Interviewer: A helical tyrosine, with acidic side chains nearby, marks this site on a virulence factor domain-containing protein from Rhodobacterales.

The target sequence is: MAQITLVYWRDIPAQIIAGKGRRGVKKPLPERFEQAIDRAAMKIGAKDSDAYLAEWRKVAAGEEPGDDAEAAEAVLARILSDYDTARLRALIANDGWEPPSS

The starting antibody Fv is: VH: QVQLVQSGAEVKKPGASVKVSCKASGYAFRVFAMHWVRQAPGQGLEWMGYIKPADGTTKYAQNFQDRVTMTRDTSISTAYMELSRLRSDDTAVYYCARGMPLPDGRVLGYWGQGTTVTVSS VL: DIVMSQSPSSLSASVGDRVTITCKSSQSLYNEEYESDLLAWYQQKPGKSPKLLIYWANTLRSGVPDRFSGSGSGTDFTLTISSLQPEDFATYYCQQYYSGITFGQGTKLEIK

Co-folded model of the target and the binder:
Amino acid sequence: MAQITLVYWRDIPAQIIAGKGRRGVKKPLPERFEQAIDRAAMKIGAKDSDAYLAEWRKVAAGEEPGDDAEAAEAVLARILSDYDTARLRALIANDGWEPPSS
Amino acid sequence: QVQLVQSGAEVKKPGASVKVSCKASGYAFRVFAMHWVRQAPGQGLEWMGYIKPADGTTKYAQNFQDRVTMTRDTSISTAYMELSRLRSDDTAVYYCARGMPLPDGRVLGYWGQGTTVTVSS
Amino acid sequence: DIVMSQSPSSLSASVGDRVTITCKSSQSLYNEEYESDLLAWYQQKPGKSPKLLIYWANTLRSGVPDRFSGSGSGTDFTLTISSLQPEDFATYYCQQYYSGITFGQGTKLEIK
Repeated sequence: MAQITLVYWRDIPAQIIAGKGRRGVKKPLPERFEQAIDRAAMKIGAKDSDAYLAEWRKVAAGEEPGDDAEAAEAVLARILSDYDTARLRALIANDGWEPPSS
Repeated sequence: QVQLVQSGAEVKKPGASVKVSCKASGYAFRVFAMHWVRQAPGQGLEWMGYIKPADGTTKYAQNFQDRVTMTRDTSISTAYMELSRLRSDDTAVYYCARGMPLPDGRVLGYWGQGTTVTVSS
Repeated sequence: DIVMSQSPSSLSASVGDRVTITCKSSQSLYNEEYESDLLAWYQQKPGKSPKLLIYWANTLRSGVPDRFSGSGSGTDFTLTISSLQPEDFATYYCQQYYSGITFGQGTKLEIK
């Protein structure tokens, strides 16, 4: 079992952390997630770097079977499935937040 | 898409100044520091400093403190690096670069195409 | 300033080889918040801009092939390419971002 932490900018996921310490596996999401964050920040007209940086958050996301690497890959596959192109467009359109009533 | 497009090659004489521009698109220009890095022919990368576009705050590498000035024009999303009192060993390619969208943005994920500055008599 | 030293300065290798490049810093690069060392690896081909491969010493940037890996901690770091491809012949740089920014002097990887 590996402990999972997700790193978000607002509600857009950016990285998966499986395990703890230096030996923990840190896996960034594909470039389309980085682009979505940049687009959302551009759209909201973030005033400066402090306003942008304030939106980063780490979320404890439970445990995943396997070692740290196996767990990171499983979580990655699930996020890629859950956050398709349409979902990311909706997040950008809603200023980086999950739309209501989804 | 993040793009950084730099001004064209320059040929200068010793003692002159050069001002290189870097036009940004595809992201919130005010949000990310713009870094400048140079590379002399056959040499490694040398960090020169950064500017924060929102308020114009700069930090310069010690070796350039007396000669470099970094500025920006937020209305056209453009950063500038000016190097004065040029010497022949300032011959290099000059890059602008932006950090990754990370909590600490000092990892340089996006780079301009480079501007060649040649300083010769 | 934190001094970054790379070794070797150059090496020759064949397609399919496993290659290791090392980088040493003059002080620890460890960051407690992310439990990671603030070290990056870049690839640069002639006439091109540098390309970020790895950050936090061992985090592979998205889109970078998994034959690239980073390891090490504190002051001693390693970039490994597990099976060289023709497009991997380039110069590689480490960079610290713990205090300011400094680059290693580079390692040129050439085809044998």

How do they meet?

Designer: VH covers that tyrosine, Tyr52, and the helix bearing Glu34 and Asp38, while VL lies around Arg22 and Lys26. Numbering runs sequentially along each chain, and residues without a VH or VL label are the target's. Every structure and binding effect here is computed, and none is measured in a laboratory.

Interviewer: Would histidine in place of VH Phe32, in CDR-H1, make the binder better?

Designer: Probably, yes, by a large predicted margin, and this design becomes the incumbent. Either ring rests against Tyr52. VH Arg30 gains packing against Lys47, while VL Tyr55 loses its hydrogen bond to Gln15. A smaller, more polar ring may suit the neighbourhood of Asp38, but the contacts don't account for so large a gain.

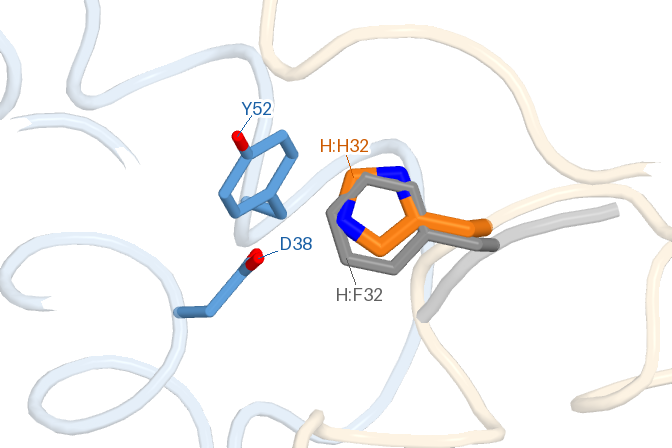
Histidine (orange) in place of VH Phe32 (gray), with the target's Asp38 and Tyr52 in blue. Dashes in these pictures mark polar contacts in a single prediction; the text goes by what most predictions agree on, which may be fewer bonds.

Interviewer: Is glycine in place of VH Ala54, in CDR-H2, better, worse or the same?

Designer: About the same in the predictions, so the incumbent stays. Removing the methyl group leaves only a graze with Asp48, and VH His32 gains a hydrogen bond to Asp38. The methyl seems to contribute little.

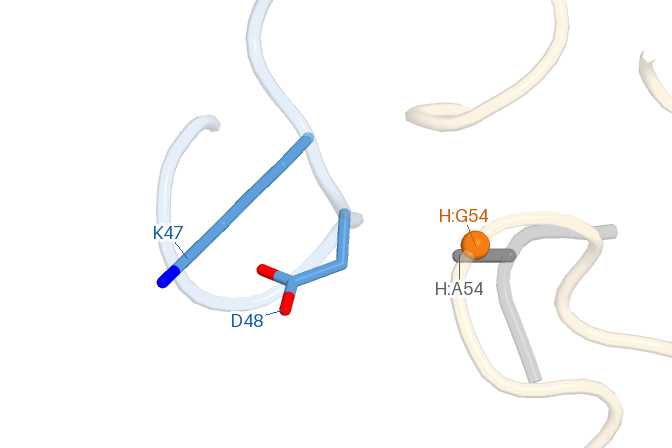
Glycine in place of VH Ala54, with target Lys47 and Asp48.

Interviewer: With lysine in place of VH Arg98, serine in place of VH Tyr110 and tyrosine in place of VL Ser62, does the binder hold on any differently?

Designer: Yes, its predicted hold is much weaker. CDR-H3 gives up both the arginine's salt bridge to Asp38 and the tyrosine's hydrogen bond to Glu34. The new CDR-L2 tyrosine lies against Leu29 and Pro30. Loosening the grip on the acidic helix is a plausible cause, though no substitution is isolated.

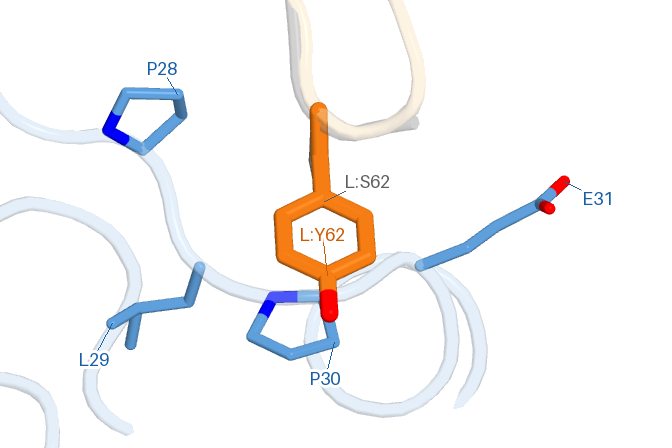
Tyrosine in place of VL Ser62, with target Pro28, Leu29, Pro30 and Glu31.

Interviewer: Would isoleucine in place of VH Val31 improve binding?

Designer: Probably not; it is predicted to be worse. Both side chains nestle among Ala46, Asp48 and Tyr52, and VL Tyr55 regains its hydrogen bond to Gln15, so the contacts offer no explanation. Perhaps this CDR-H1 position has little room for another carbon.

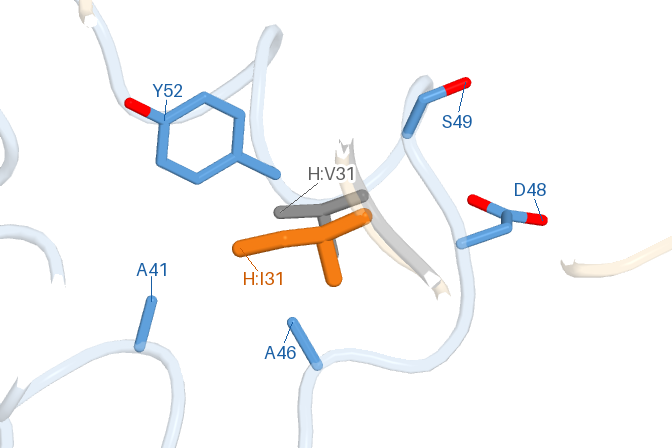
Isoleucine in place of VH Val31, with target Ala46, Asp48 and Tyr52.

Interviewer: How does the design with lysine in place of VH Tyr27, methionine in place of VH Ala28 and tryptophan in place of VL Thr59 compare with the incumbent?

Designer: Far worse, as modelled. The original residues touch Asp38, the Ala41 and Met42 patch, and Pro28, respectively. The altered antibody cannot be placed reliably on the target, so its contacts are unknown.

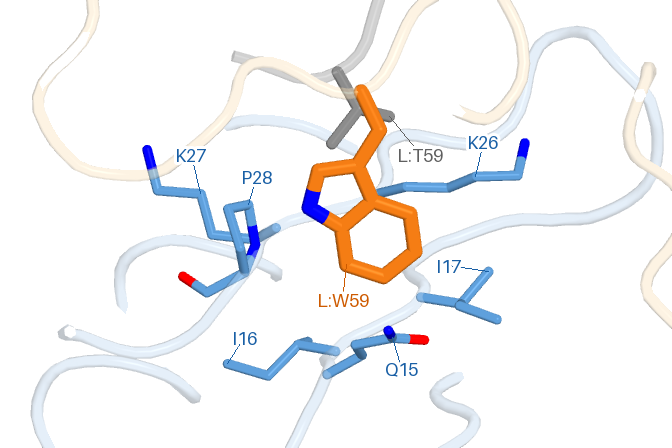
Tryptophan in place of VL Thr59, with target Gln15, Lys26 and Pro28.

Interviewer: Does isoleucine in place of VL Thr59, on its own, change the hold?

Designer: Yes, it is expected to weaken. In CDR-L2, threonine meets Pro28, whereas isoleucine reaches Lys26 too. Other VL contacts appear, although VH Arg30 stops packing against Lys47. A small polar side chain may suit this spot; added contact is no guarantee of improvement.

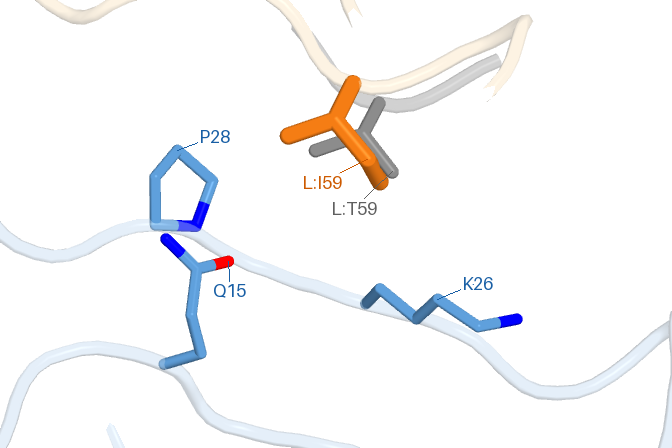
Isoleucine in place of VL Thr59, with target Gln15, Lys26 and Pro28.

Interviewer: Would glycine in place of VH Ala28, arginine in place of VH Pro103 and lysine in place of VL Glu33 help?

Designer: Probably not; the prediction is worse. Glycine gives up most of alanine's contact with Ala41 and Met42, and VH Val31 slips from Ala46 and Asp48. The CDR-H3 arginine keeps proline's contact with Trp56 but brings positive charge near Lys58. The glutamate that brushes Lys58 becomes a lysine with no lasting partner. Repulsion and lost packing could both contribute.

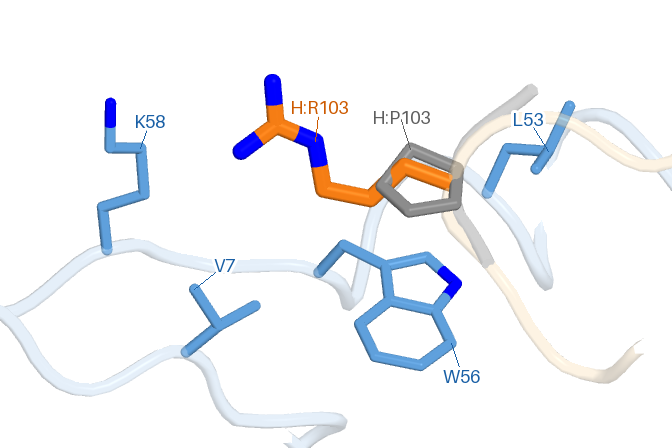
Arginine in place of VH Pro103, with target Trp56 and Lys58.

Interviewer: Take leucine in place of VH Gly26, proline in place of VH Ala33 and glutamine in place of VH Arg106. Better, worse or the same?

Designer: Better, by prediction, and all three carry forward in the new incumbent. Leucine, like glycine, only skims Asp38 and Met42, and the other two positions have no stable target contact before or after. VH Arg30 even loses its packing against Lys47. The contacts leave the gain unexplained; replacing glycine and adding proline might stiffen CDR-H1, but credit belongs to the set.

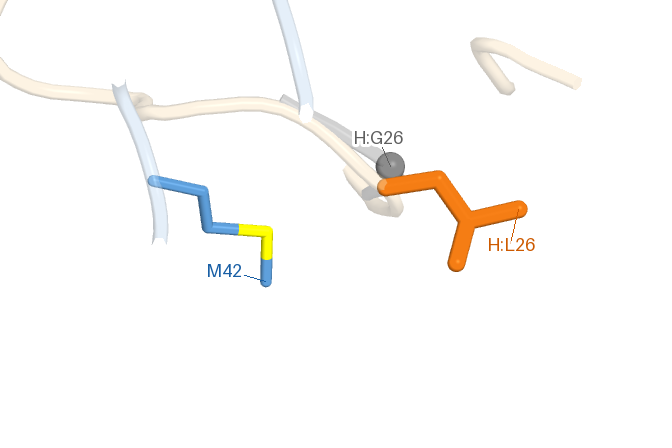
Leucine in place of VH Gly26, with target Met42.

Interviewer: If we put leucine in place of VH Val31, tyrosine in place of VL Ser36 and lysine in place of VL Tyr55, is the hold any different?

Designer: Yes, the predicted hold drops sharply. The valine fits against Ala46, Asp48 and Tyr52, the CDR-L1 serine brushes Lys26, and the framework tyrosine grazes Gln15 and Pro28. No dependable arrangement emerges afterward, so the cause stays open.

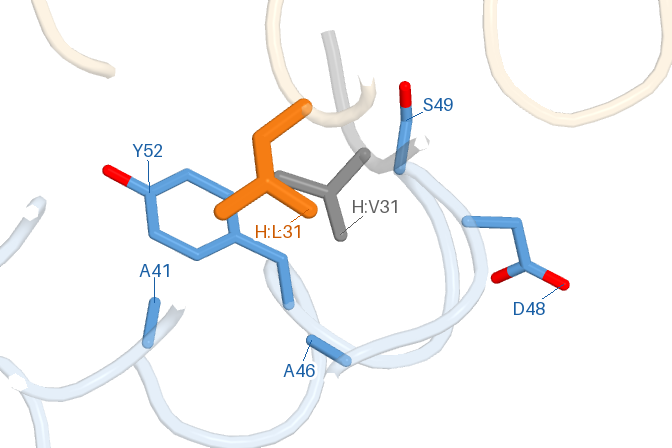
Leucine in place of VH Val31, with target Ala46, Asp48 and Tyr52.

Interviewer: Would alanine in place of VH His32, proline in place of VL Trp56 and arginine in place of VL Ser62 make a better binder?

Designer: Probably not; it is computed to be far worse. This removes the ring against Tyr52 and the CDR-L2 ring against Gln15 and Lys26, and adds a long, charged side chain near Pro30. Losing those flat surfaces may matter, but the new complex is too uncertain to read.

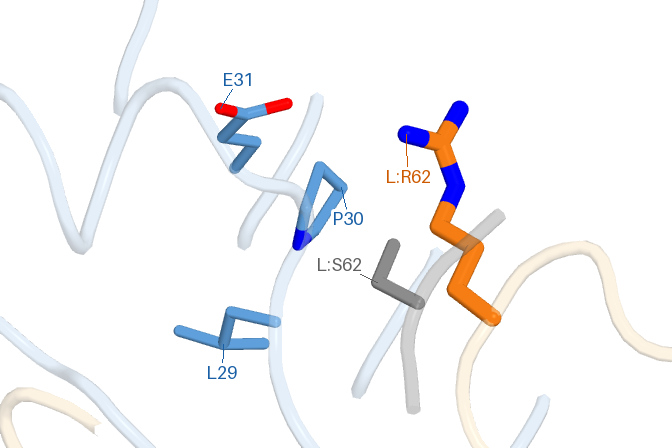
Arginine in place of VL Ser62, with target Leu29, Pro30 and Glu31.

Interviewer: Is tyrosine in place of VH Ala28 better than the incumbent, worse or the same?

Designer: Much the same in the model, so alanine stays. Tyrosine keeps Ala41 and Met42, extends to Gly45 and Ala46, and adds hydrogen bonds involving backbone atoms. Meanwhile VH Tyr27 leaves Asp38, and VH Arg98 shifts its salt bridge from Asp38 to Glu34. Gains and losses may cancel.

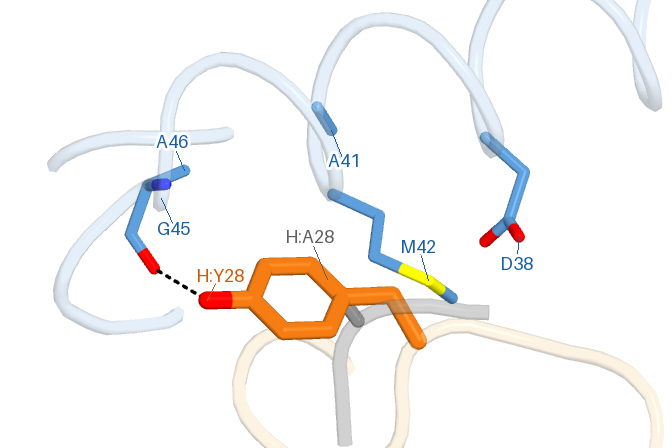
Tyrosine in place of VH Ala28, with target Asp38, Ala41, Met42 and Ala46.

Interviewer: With leucine in place of VH Pro101, does the binder hold on differently?

Designer: Yes, it is predicted to hold far less well. Proline sits against Glu34, and leucine adds Ile37 and Tyr52, while VH Tyr27 loses Asp38. With contacts mostly gained, one inference is that proline's rigid ring maintains a useful CDR-H3 shape.

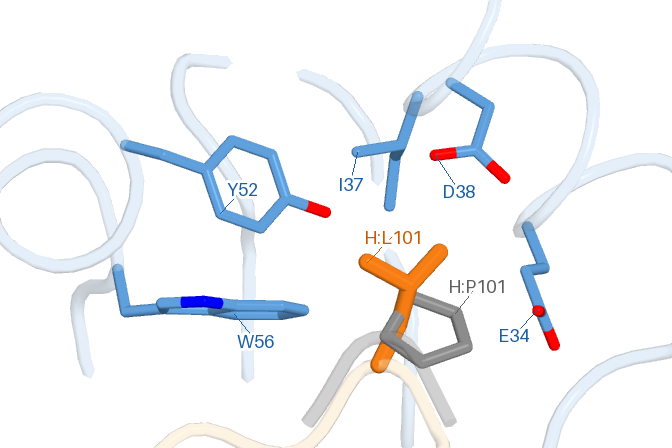
Leucine in place of VH Pro101, with target Glu34, Ile37 and Tyr52.

Interviewer: Would tryptophan in place of VH Tyr27, aspartate in place of VH Arg30 and leucine in place of VH Pro103 be an improvement?

Designer: Probably not; it looks far worse in the model. Tryptophan still covers Asp38, but aspartate lacks arginine's hydrogen bond to the Lys47 backbone and may be unwelcome near Asp48. The new leucine loses Trp56, which neighbouring VH Leu102 picks up. These effects cannot be separated.

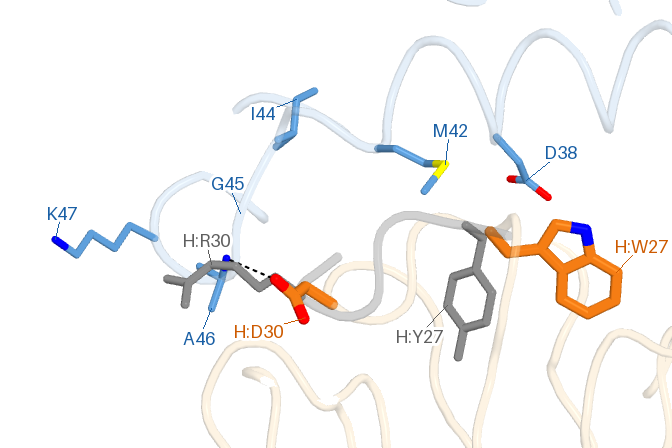
Tryptophan in place of VH Tyr27 and aspartate in place of VH Arg30, with target Asp38, Ala46 and Lys47.

Interviewer: How about serine in place of VH Arg30, phenylalanine in place of VH His32 and proline in place of VL Trp56: better, worse or the same?

Designer: Far worse, the predictions say. Serine drops the hydrogen bond to the Lys47 backbone, and proline abandons Gln15 and Lys26. Phenylalanine still meets Tyr52, but it reverses an earlier favorable substitution. Any of the three could contribute.

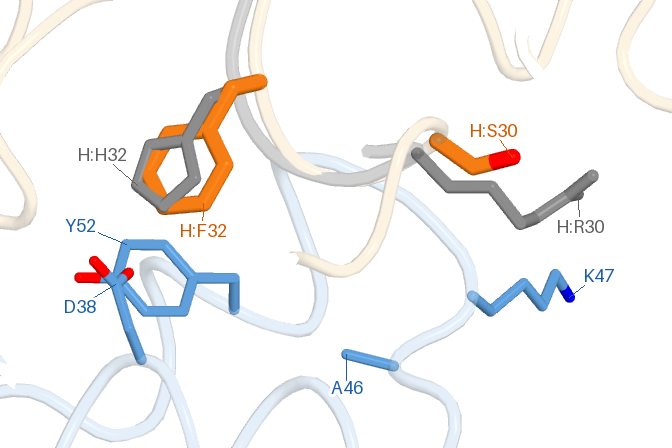
Serine in place of VH Arg30 and phenylalanine in place of VH His32, with target Asp38, Lys47 and Tyr52.

Interviewer: Does serine in place of VH Ala54 alter the hold?

Designer: Not really; predicted binding is about as before, and the incumbent stays. Packing against Asp48 gives way to a hydrogen bond with Ser49, while VH Arg30 trades its hydrogen bond to Lys47 for packing. Together with glycine, this suggests a position tolerant of small residues.

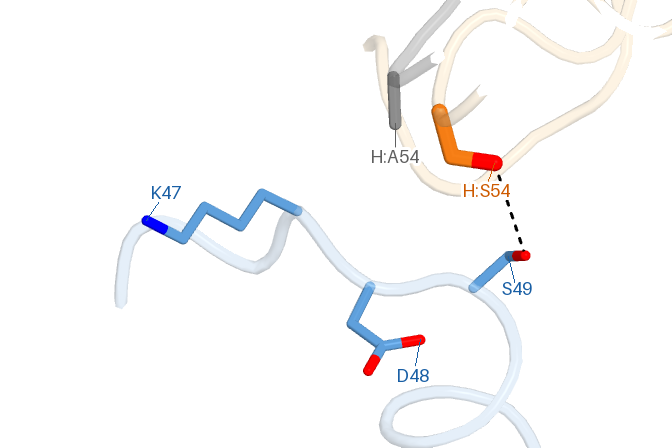
Serine in place of VH Ala54, with target Lys47, Asp48 and Ser49.

Interviewer: Which design comes out best overall?

Designer: The one carrying VH Leu26, VH His32, VH Pro33 and VH Gln106, with VL unchanged. It is predicted to bind far better than the start, and its interface is modelled with confidence.

Its sequence is: VH: QVQLVQSGAEVKKPGASVKVSCKASLYAFRVHPMHWVRQAPGQGLEWMGYIKPADGTTKYAQNFQDRVTMTRDTSISTAYMELSRLRSDDTAVYYCARGMPLPDGQVLGYWGQGTTVTVSS VL: DIVMSQSPSSLSASVGDRVTITCKSSQSLYNEEYESDLLAWYQQKPGKSPKLLIYWANTLRSGVPDRFSGSGSGTDFTLTISSLQPEDFATYYCQQYYSGITFGQGTKLEIK

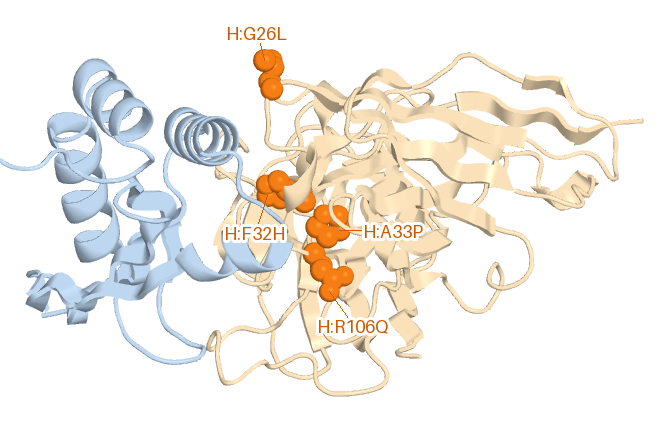
The final complex, with the target pale blue, the binder pale orange and side chains that differ from the start as orange spheres.

Interviewer: What does this target want from a binder?

Designer: From single substitutions, the predictions favor VH His32 over phenylalanine and compact VH Val31 over isoleucine beside Tyr52, rigid VH Pro101 against Glu34, and small, polar VL Thr59 by Pro28.

Combined substitutions suggest, less firmly, keeping VH Arg98 and VH Tyr110 as partners for the acidic helix, VH Arg30 for the Lys47 backbone, VH Pro103 against Trp56, and the broad ring of VL Trp56 over Gln15 and Lys26. Acidic VL Asp37 pairs with Arg22, though its importance is untested.

There is latitude for tyrosine at VH Ala28 and for small residues at VH Ala54. The predictions discourage enlarging hydrophobic side chains just to add contact, stripping partners from Glu34 and Asp38, and possibly placing positive charge beside Lys58.